# Side-chain changes in a minibinder against a bacterial AAA domain-containing protein

The target is a bacterial AAA domain-containing protein, possibly represented here by a single domain. Its site combines a β-strand that can pair with a partner's backbone, neighbouring helices bearing nonpolar and charged side chains, and several loops. All structures and binding effects described here are computed predictions and may be mistaken.

Target sequence: MKTILRKRYLDRMIDLKDTPDIKIITGIRRSGKSQLMQAYVEYLQAHFNSANIIYVDYMDLAFEEIKEYHALHNYVEERYQAGKENYVFIDEVQMCPGFELAVNSLYAKRKYDIYLRNCK

Starting binder, 71 residues: QKLSLADVLKFLVEAAEALLDEEPDDDGSGGAVIFRIRRDGGGWQVEPVSAPDDADEFTKAFQKLLRKLSQ

The predicted pose of the binder on its target:
Amino acid sequence: MKTILRKRYLDRMIDLKDTPDIKIITGIRRSGKSQLMQAYVEYLQAHFNSANIIYVDYMDLAFEEIKEYHALHNYVEERYQAGKENYVFIDEVQMCPGFELAVNSLYAKRKYDIYLRNCK
Amino acid sequence: QKLSLADVLKFLVEAAEALLDEEPDDDGSGGAVIFRIRRDGGGWQVEPVSAPDDADEFTKAFQKLLRKLSQ
């Protein structure tokens, strides 16, 4: 369920779309931050047929096999789609050993719009 | 000083904890901050993009913490 206040944060995310900067969402362990990323993904999918969403959530056991930065980097690269806009979301990125190396490499390729979330 | 990505993420978590940890179970608007970062030389540059409605106090506190990190 979305509130009017979450819509304001969503507008900020939309303003940052397709910039070369990495976007970081941080804050306390409240569910509102997770809902923001999901709302933004829904926005992209609803408005942009060429959006390719690559989503990793380290709090979800479905992703437990992505155990370190090589696996993370490969997971993202395997899902890249040429000719589309590739949006990469990594939730709780700090849980990935060596994550800096993967994120640095993906950023340097200049073909991903990268969004990271971390919280305590 | 040049900031590593790990330094940035740790700093942002600590800053959020210090500045926003007032309503742990509240689903209101005040619990998130959006930052953008970019590579500059060998380090990461950090800018806040979205802050709570009391943004002046948050921005002032954030800049104070950022100065300490960059010493």

In the starting model, the binder's first strand pairs with target I22, I24 and T26. Its first helix runs from target F99, E100 and V103 toward K120, and its second strand lies near target L16. Each mutant is made from the running best, initially this design, and compared with it. Changes always refer to the binder.

1. The changes are E to Q at position 17, G to D at position 30 and A to M at position 32. E17 forms a salt bridge with target K120, while the loop residues G30 and A32 only graze the target around Y9. The mutant is predicted to be advantageous and becomes the running best. In a shifted pose, Q17 hydrogen-bonds to target Q94, D30 meets target L5, and M32 lies against target Y9, I25 and L36. Methionine plausibly covers nonpolar surface that alanine cannot reach, though its contribution is not isolated.

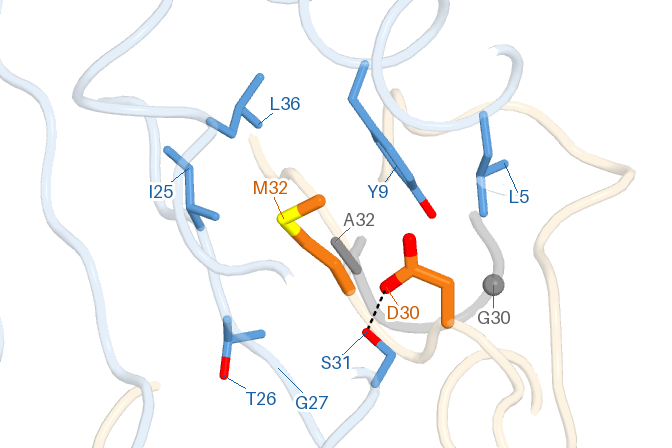
A to M at position 32 and G to D at position 30 near target L5, Y9, I25 and L36, with old side chains gray, new ones orange and target residues blue. Each close-up shows one of several predicted models, with close polar atoms joined by dashes; only those that persist from model to model count as bonds in the text.

2. This mutant has F to Y at position 35 and V to A at position 49. F35 pairs with the backbone of target I24 and rests on T26, and V49 makes a backbone hydrogen bond to target R12. The pair is predicted to be tolerated, without displacing the running best. Those contacts survive, probably because backbone bonds depend little on these side chains, and A49 also touches target L16.

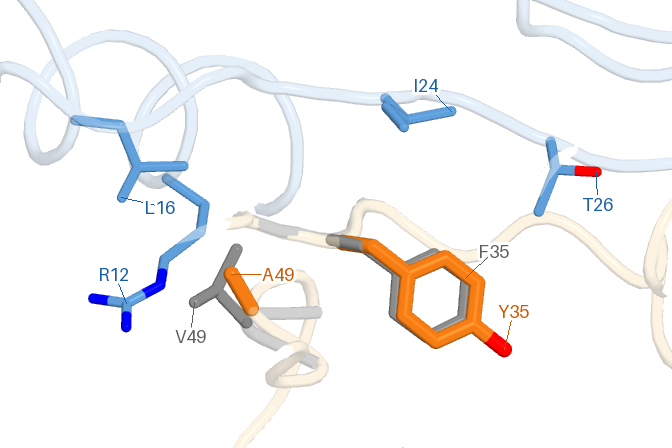
F to Y at position 35 and V to A at position 49, with target R12, L16, I24 and T26.

3. Next come L to N at position 5, R to I at position 36 and F to L at position 58. L5 contacts target I22, N104 and Y107, R36 forms a salt bridge with target D21, and F58 has no lasting contact. The combination is predicted to be damaging and is dropped. N5 only brushes target N104, and I36 stays beside target D21 without a charge to offer it. Either loss could be responsible.

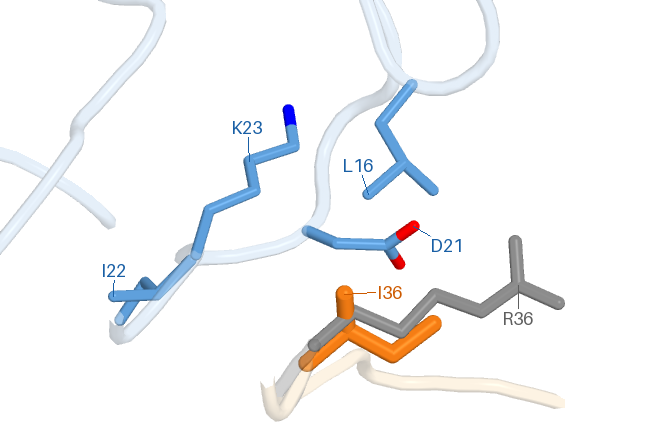
R to I at position 36 beside target L16, D21 and K23.

4. The changes are D to E at position 21, E to D at position 23 and I to T at position 37. The two acids make little or no contact, whereas I37 pairs with target I22 and leans on I24. Predicted to be tolerated, the mutant leaves the running best in place. The pose moves, but T37 keeps the pairing and touches both isoleucines, perhaps because threonine retains a compact, β-branched shape.

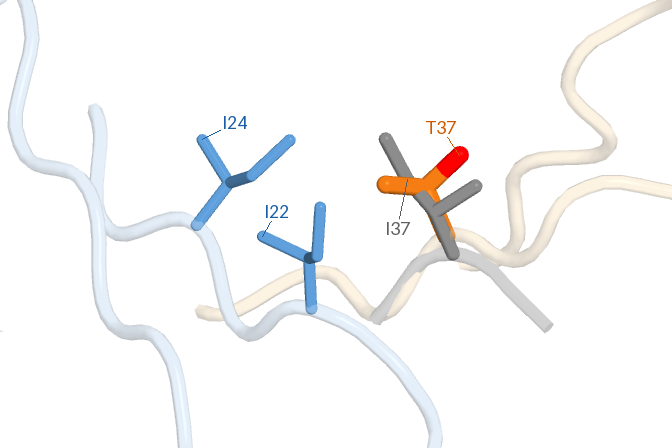
I to T at position 37 against target I22 and I24.

5. P to D at position 52 and D to E at position 53 alter loop residues with no persistent target contact. This pair is predicted to be advantageous and is carried forward. E53 forms a salt bridge with target R8, D52 grazes target Y9, and binder F58 now meets target T26 and G27. Glutamate's extra length may bring its charge within reach of the arginine.

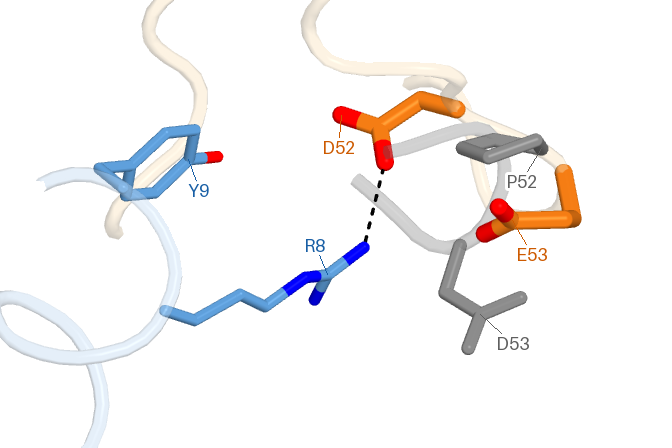
P to D at position 52 and D to E at position 53 near target R8 and Y9, with the old binder superposed on the new pose.

6. This mutant combines A to L at position 6, I to F at position 34 and R to L at position 36. A6 sits against target E100 and N104, I34 against target Y9 and M13, and R36 bridges to target D21. It is predicted to be severely damaging and is discarded. L6 scarcely reaches the target and the salt bridge disappears. F34 touches a broader stretch, including target R12, L16 and K23 to I25, which may reflect crowding more than good fit.

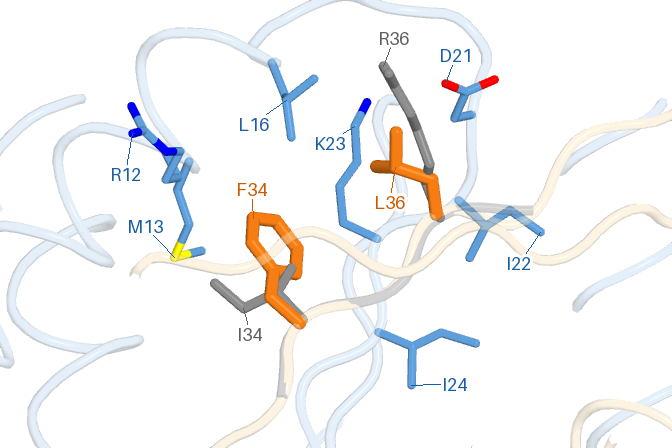
I to F at position 34 and R to L at position 36 among target R12, M13, L16, D21 and K23.

7. The changes are E to Y at position 23 and V to S at position 33. E23 touches target I28 and makes a backbone hydrogen bond to K120, while V33 pairs with target T26. They are predicted to be tolerated, and the running best stands. Y23 loses the bond but stays on target I28. S33 preserves the strand pairing, which seems not to require valine.

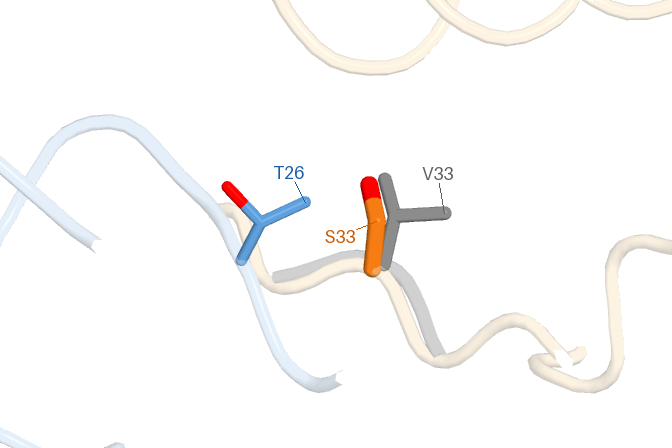
V to S at position 33 beside target T26.

8. G to E at position 28 accompanies I to H at position 37. G28 has no regular contact, and I37 pairs with target I22 while resting on I24. The result is predicted to be strongly damaging and is not kept. H37 retains the pairing and hydrogen-bonds to target Y107, but leaves I24. A polar ring may suit this nonpolar spot poorly. E28 makes no steady contact, although losing glycine could strain the loop.

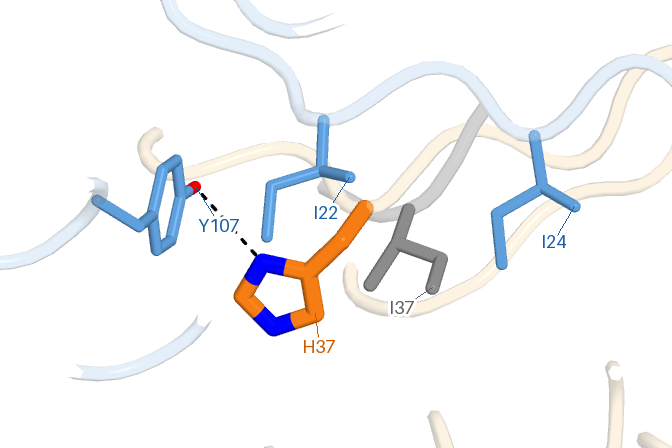
I to H at position 37 with target I22, I24 and Y107.

9. Here the changes are D to R at position 26, G to R at position 28 and S to F at position 50. D26 skims target I28 and R30, G28 has no settled partner, and S50 touches target Y9. The set is predicted to be damaging and is rejected. R26 meets target I28, R28 finds no partner, and F50 covers target Y9 and R12. The pose shifts, and binder L5 leaves target I22, N104 and Y107. The added contacts do not explain the outcome.

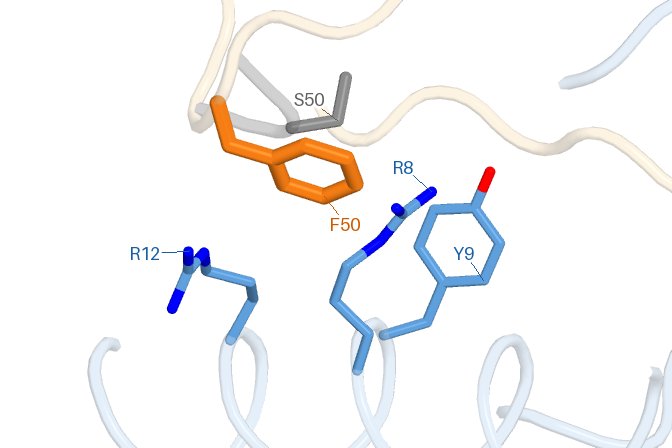
S to F at position 50 near target R8, Y9 and R12.

10. The mutant carries L to V at position 20, E to Q at position 23 and F to N at position 35. L20 lies on target G27, I28 and C119, E23 contacts target I28 and K120, and F35 rests on target T26. These changes are predicted to be damaging and are set aside. V20 and Q23 contact target R29 instead, while N35 adds hydrogen bonds to target I24 and T26. Valine may be too short to fill leucine's place.

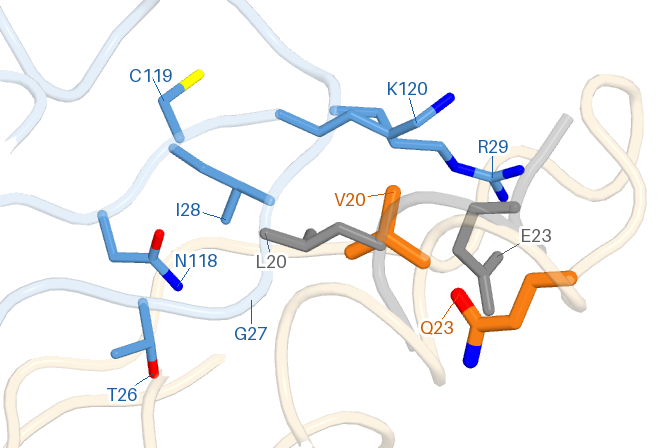
L to V at position 20 and E to Q at position 23 near target G27, I28, R29, C119 and K120.

11. The changes are D to Q at position 26, F to S at position 35 and S to E at position 50. The old residues respectively skim target I28 and R30, rest on target T26, and touch target Y9. The mutant is predicted to be tolerated but is not adopted. Q26 has no steady contact, S35 keeps only its backbone pairing, and E50 forms salt bridges with target R8 and R12. That gain may offset the lost ring, or both effects may be small.

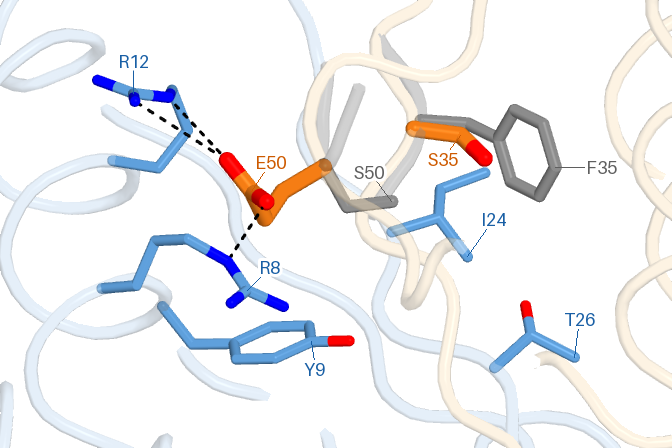
F to S at position 35 and S to E at position 50, with target R8, Y9, R12, I24 and T26.

12. K to E at position 10 and E to Q at position 53 alter the partners of target E100 and R8, respectively. The pair is predicted to be damaging, so the running best stays. Both new residues lose touch with the target, and the pose shifts. Charge is a likely cause, since E10 could be repelled by target E100 and Q53 cannot form a salt bridge.

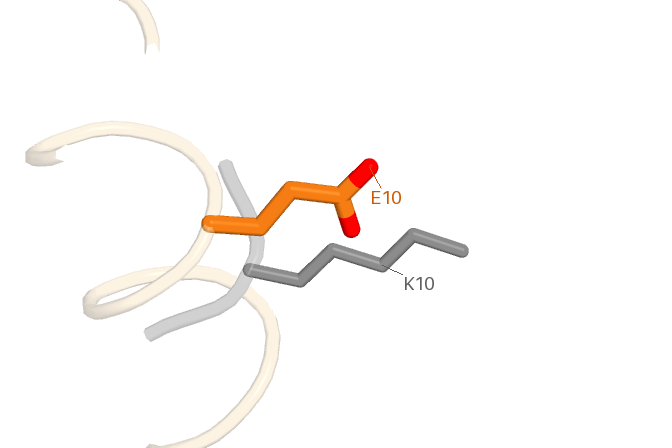
K to E at position 10, with the old binder superposed on the new pose and no target residue near enough to draw.

13. This mutant has L to E at position 9, G to A at position 28 and F to W at position 58. L9 contacts target I22, E100 and V103, G28 has no stable contact, and F58 lies on target T26 and G27. It is predicted to be highly damaging and is abandoned. In an altered pose, E9 meets target F99 and hydrogen-bonds to N118, while neither A28 nor W58 holds a contact. Placing a charge on a largely nonpolar patch is probably costly, though the other changes may contribute.

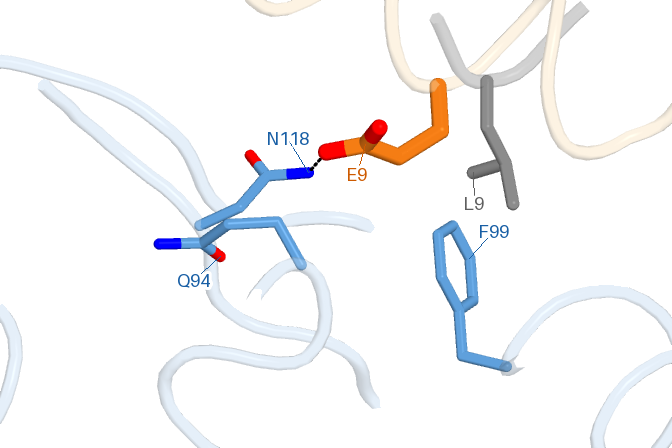
L to E at position 9 near target Q94, F99 and N118, with the old binder superposed on the new pose.

14. The changes are D to Y at position 26, M to Q at position 32 and D to Q at position 52. M32 sits against target Y9, K33 and L36, whereas both aspartates touch the target only lightly. The combination is predicted to be damaging and goes no further. Y26 gains contacts with target I28 and R30, but Q52 loses touch and Q32 merely grazes its neighbours. A polar amide probably suits this patch less well than methionine.

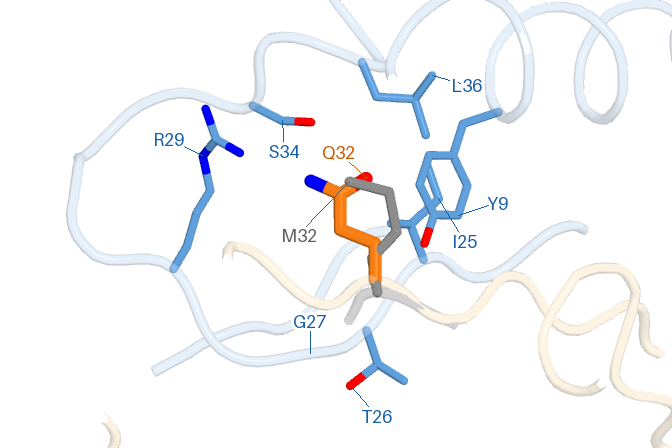
M to Q at position 32 among target Y9, I25, T26 and L36.

15. L to M at position 20 comes with E to L at position 23 and I to V at position 37. L20 covers target G27, I28 and C119, E23 contacts target I28 and K120, and I37 rests on target I24. Together they are predicted to be advantageous, giving a new running best. M20 keeps leucine's contacts and extends to target K120, L23 only brushes target I28, and V37 retains just the backbone pairing. Methionine's flexible reach is a plausible source of the gain.

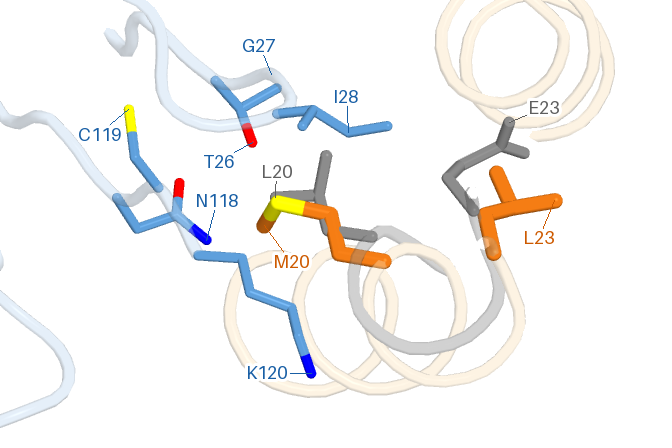
L to M at position 20 and E to L at position 23 near target G27, I28, C119 and K120.

16. The changes are V to A at position 49 and S to M at position 50. V49 now lies against target R12 and L16, and S50 against target Y9. The mutant is predicted to be damaging and is not retained. A49 makes only a backbone hydrogen bond to target R12, and M50 reaches nothing beyond target Y9. Lost valine packing may matter here, although the same alanine was tolerated in mutant 2, where valine lacked those contacts.

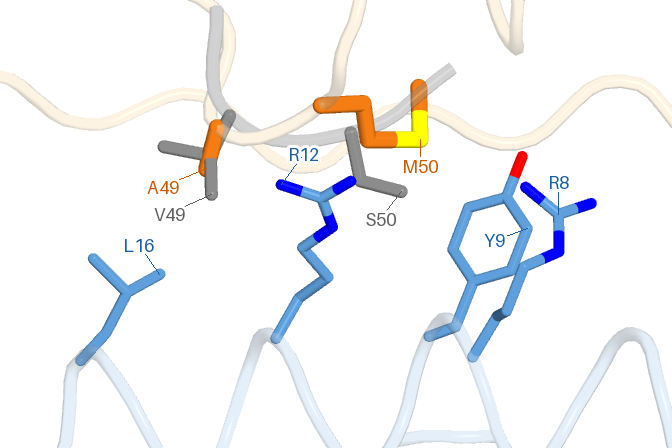
V to A at position 49 and S to M at position 50 beside target R8, Y9, R12 and L16.

17. This mutant combines L to V at position 5, D to E at position 21 and S to M at position 50. L5 contacts target I22, N104 and Y107, D21 grazes target K120, and S50 touches target Y9. It is predicted to be advantageous and becomes the running best. V5 keeps only target Y107, binder L9 gains target I24, and E21 remains peripheral. M50 now spreads across target R8, Y9 and R12. Comparison with mutant 16 suggests that methionine's value depends on its context, perhaps on the neighbouring V49.

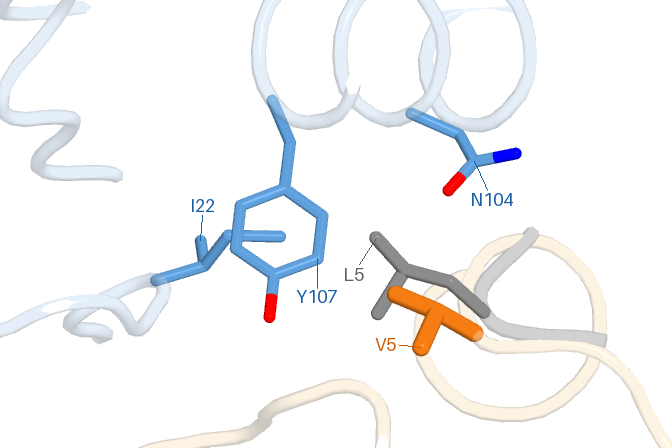
L to V at position 5 near target I22, N104 and Y107.

Mutant 17 is the best design overall and accumulates the changes of mutants 1, 5, 15 and 17. It is predicted to be strongly advantageous relative to the start, and its interface is modelled with confidence.

Final binder: QKLSVADVLKFLVEAAQALMEELPDDDGSDGMVIFRVRRDGGGWQVEPVMADEDADEFTKAFQKLLRKLSQ

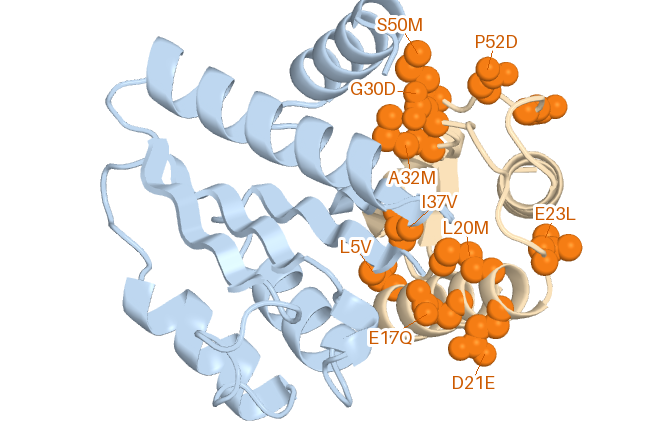
The final complex, with the target pale blue, the binder pale orange and side chains that differ from the start as orange spheres.

## What the target wants from a binder

Because the changes come in groups, each single-position preference is an inference. The predictions favor an edge strand whose positions 33, 35 and 37 pair with target T26, I24 and I22. Positions 33 and 35 accept serine, while position 37 suits a compact, β-branched residue. Between them, the favored designs keep isoleucine at 34 and arginine at 36, opposite target D21.

On the first helix, the predictions favor valine or leucine at 5, alanine at 6, leucine at 9 and lysine at 10, facing the region of target I22, E100, V103 and Y107. Further along, Q17 meets target Q94 and C119, and methionine at 20 spans target G27, I28, C119 and K120. Around target Y9, they favor methionine at 32 and, alongside V49, at 50. An acid at 53 is also favored, although its salt bridge with target R8 is not evident in the final model. Binder F58 covers target T26 to I28.

The changes to avoid are those seen only in mutants predicted to be damaging: polar or charged residues at 5, 9 or 32, added bulk at 6 or 34, valine at 20, histidine at 37, loss of the charge at 36 or 53, charge reversal at 10, and replacement of G28 or F58. Extra contacts alone do not ensure a better prediction.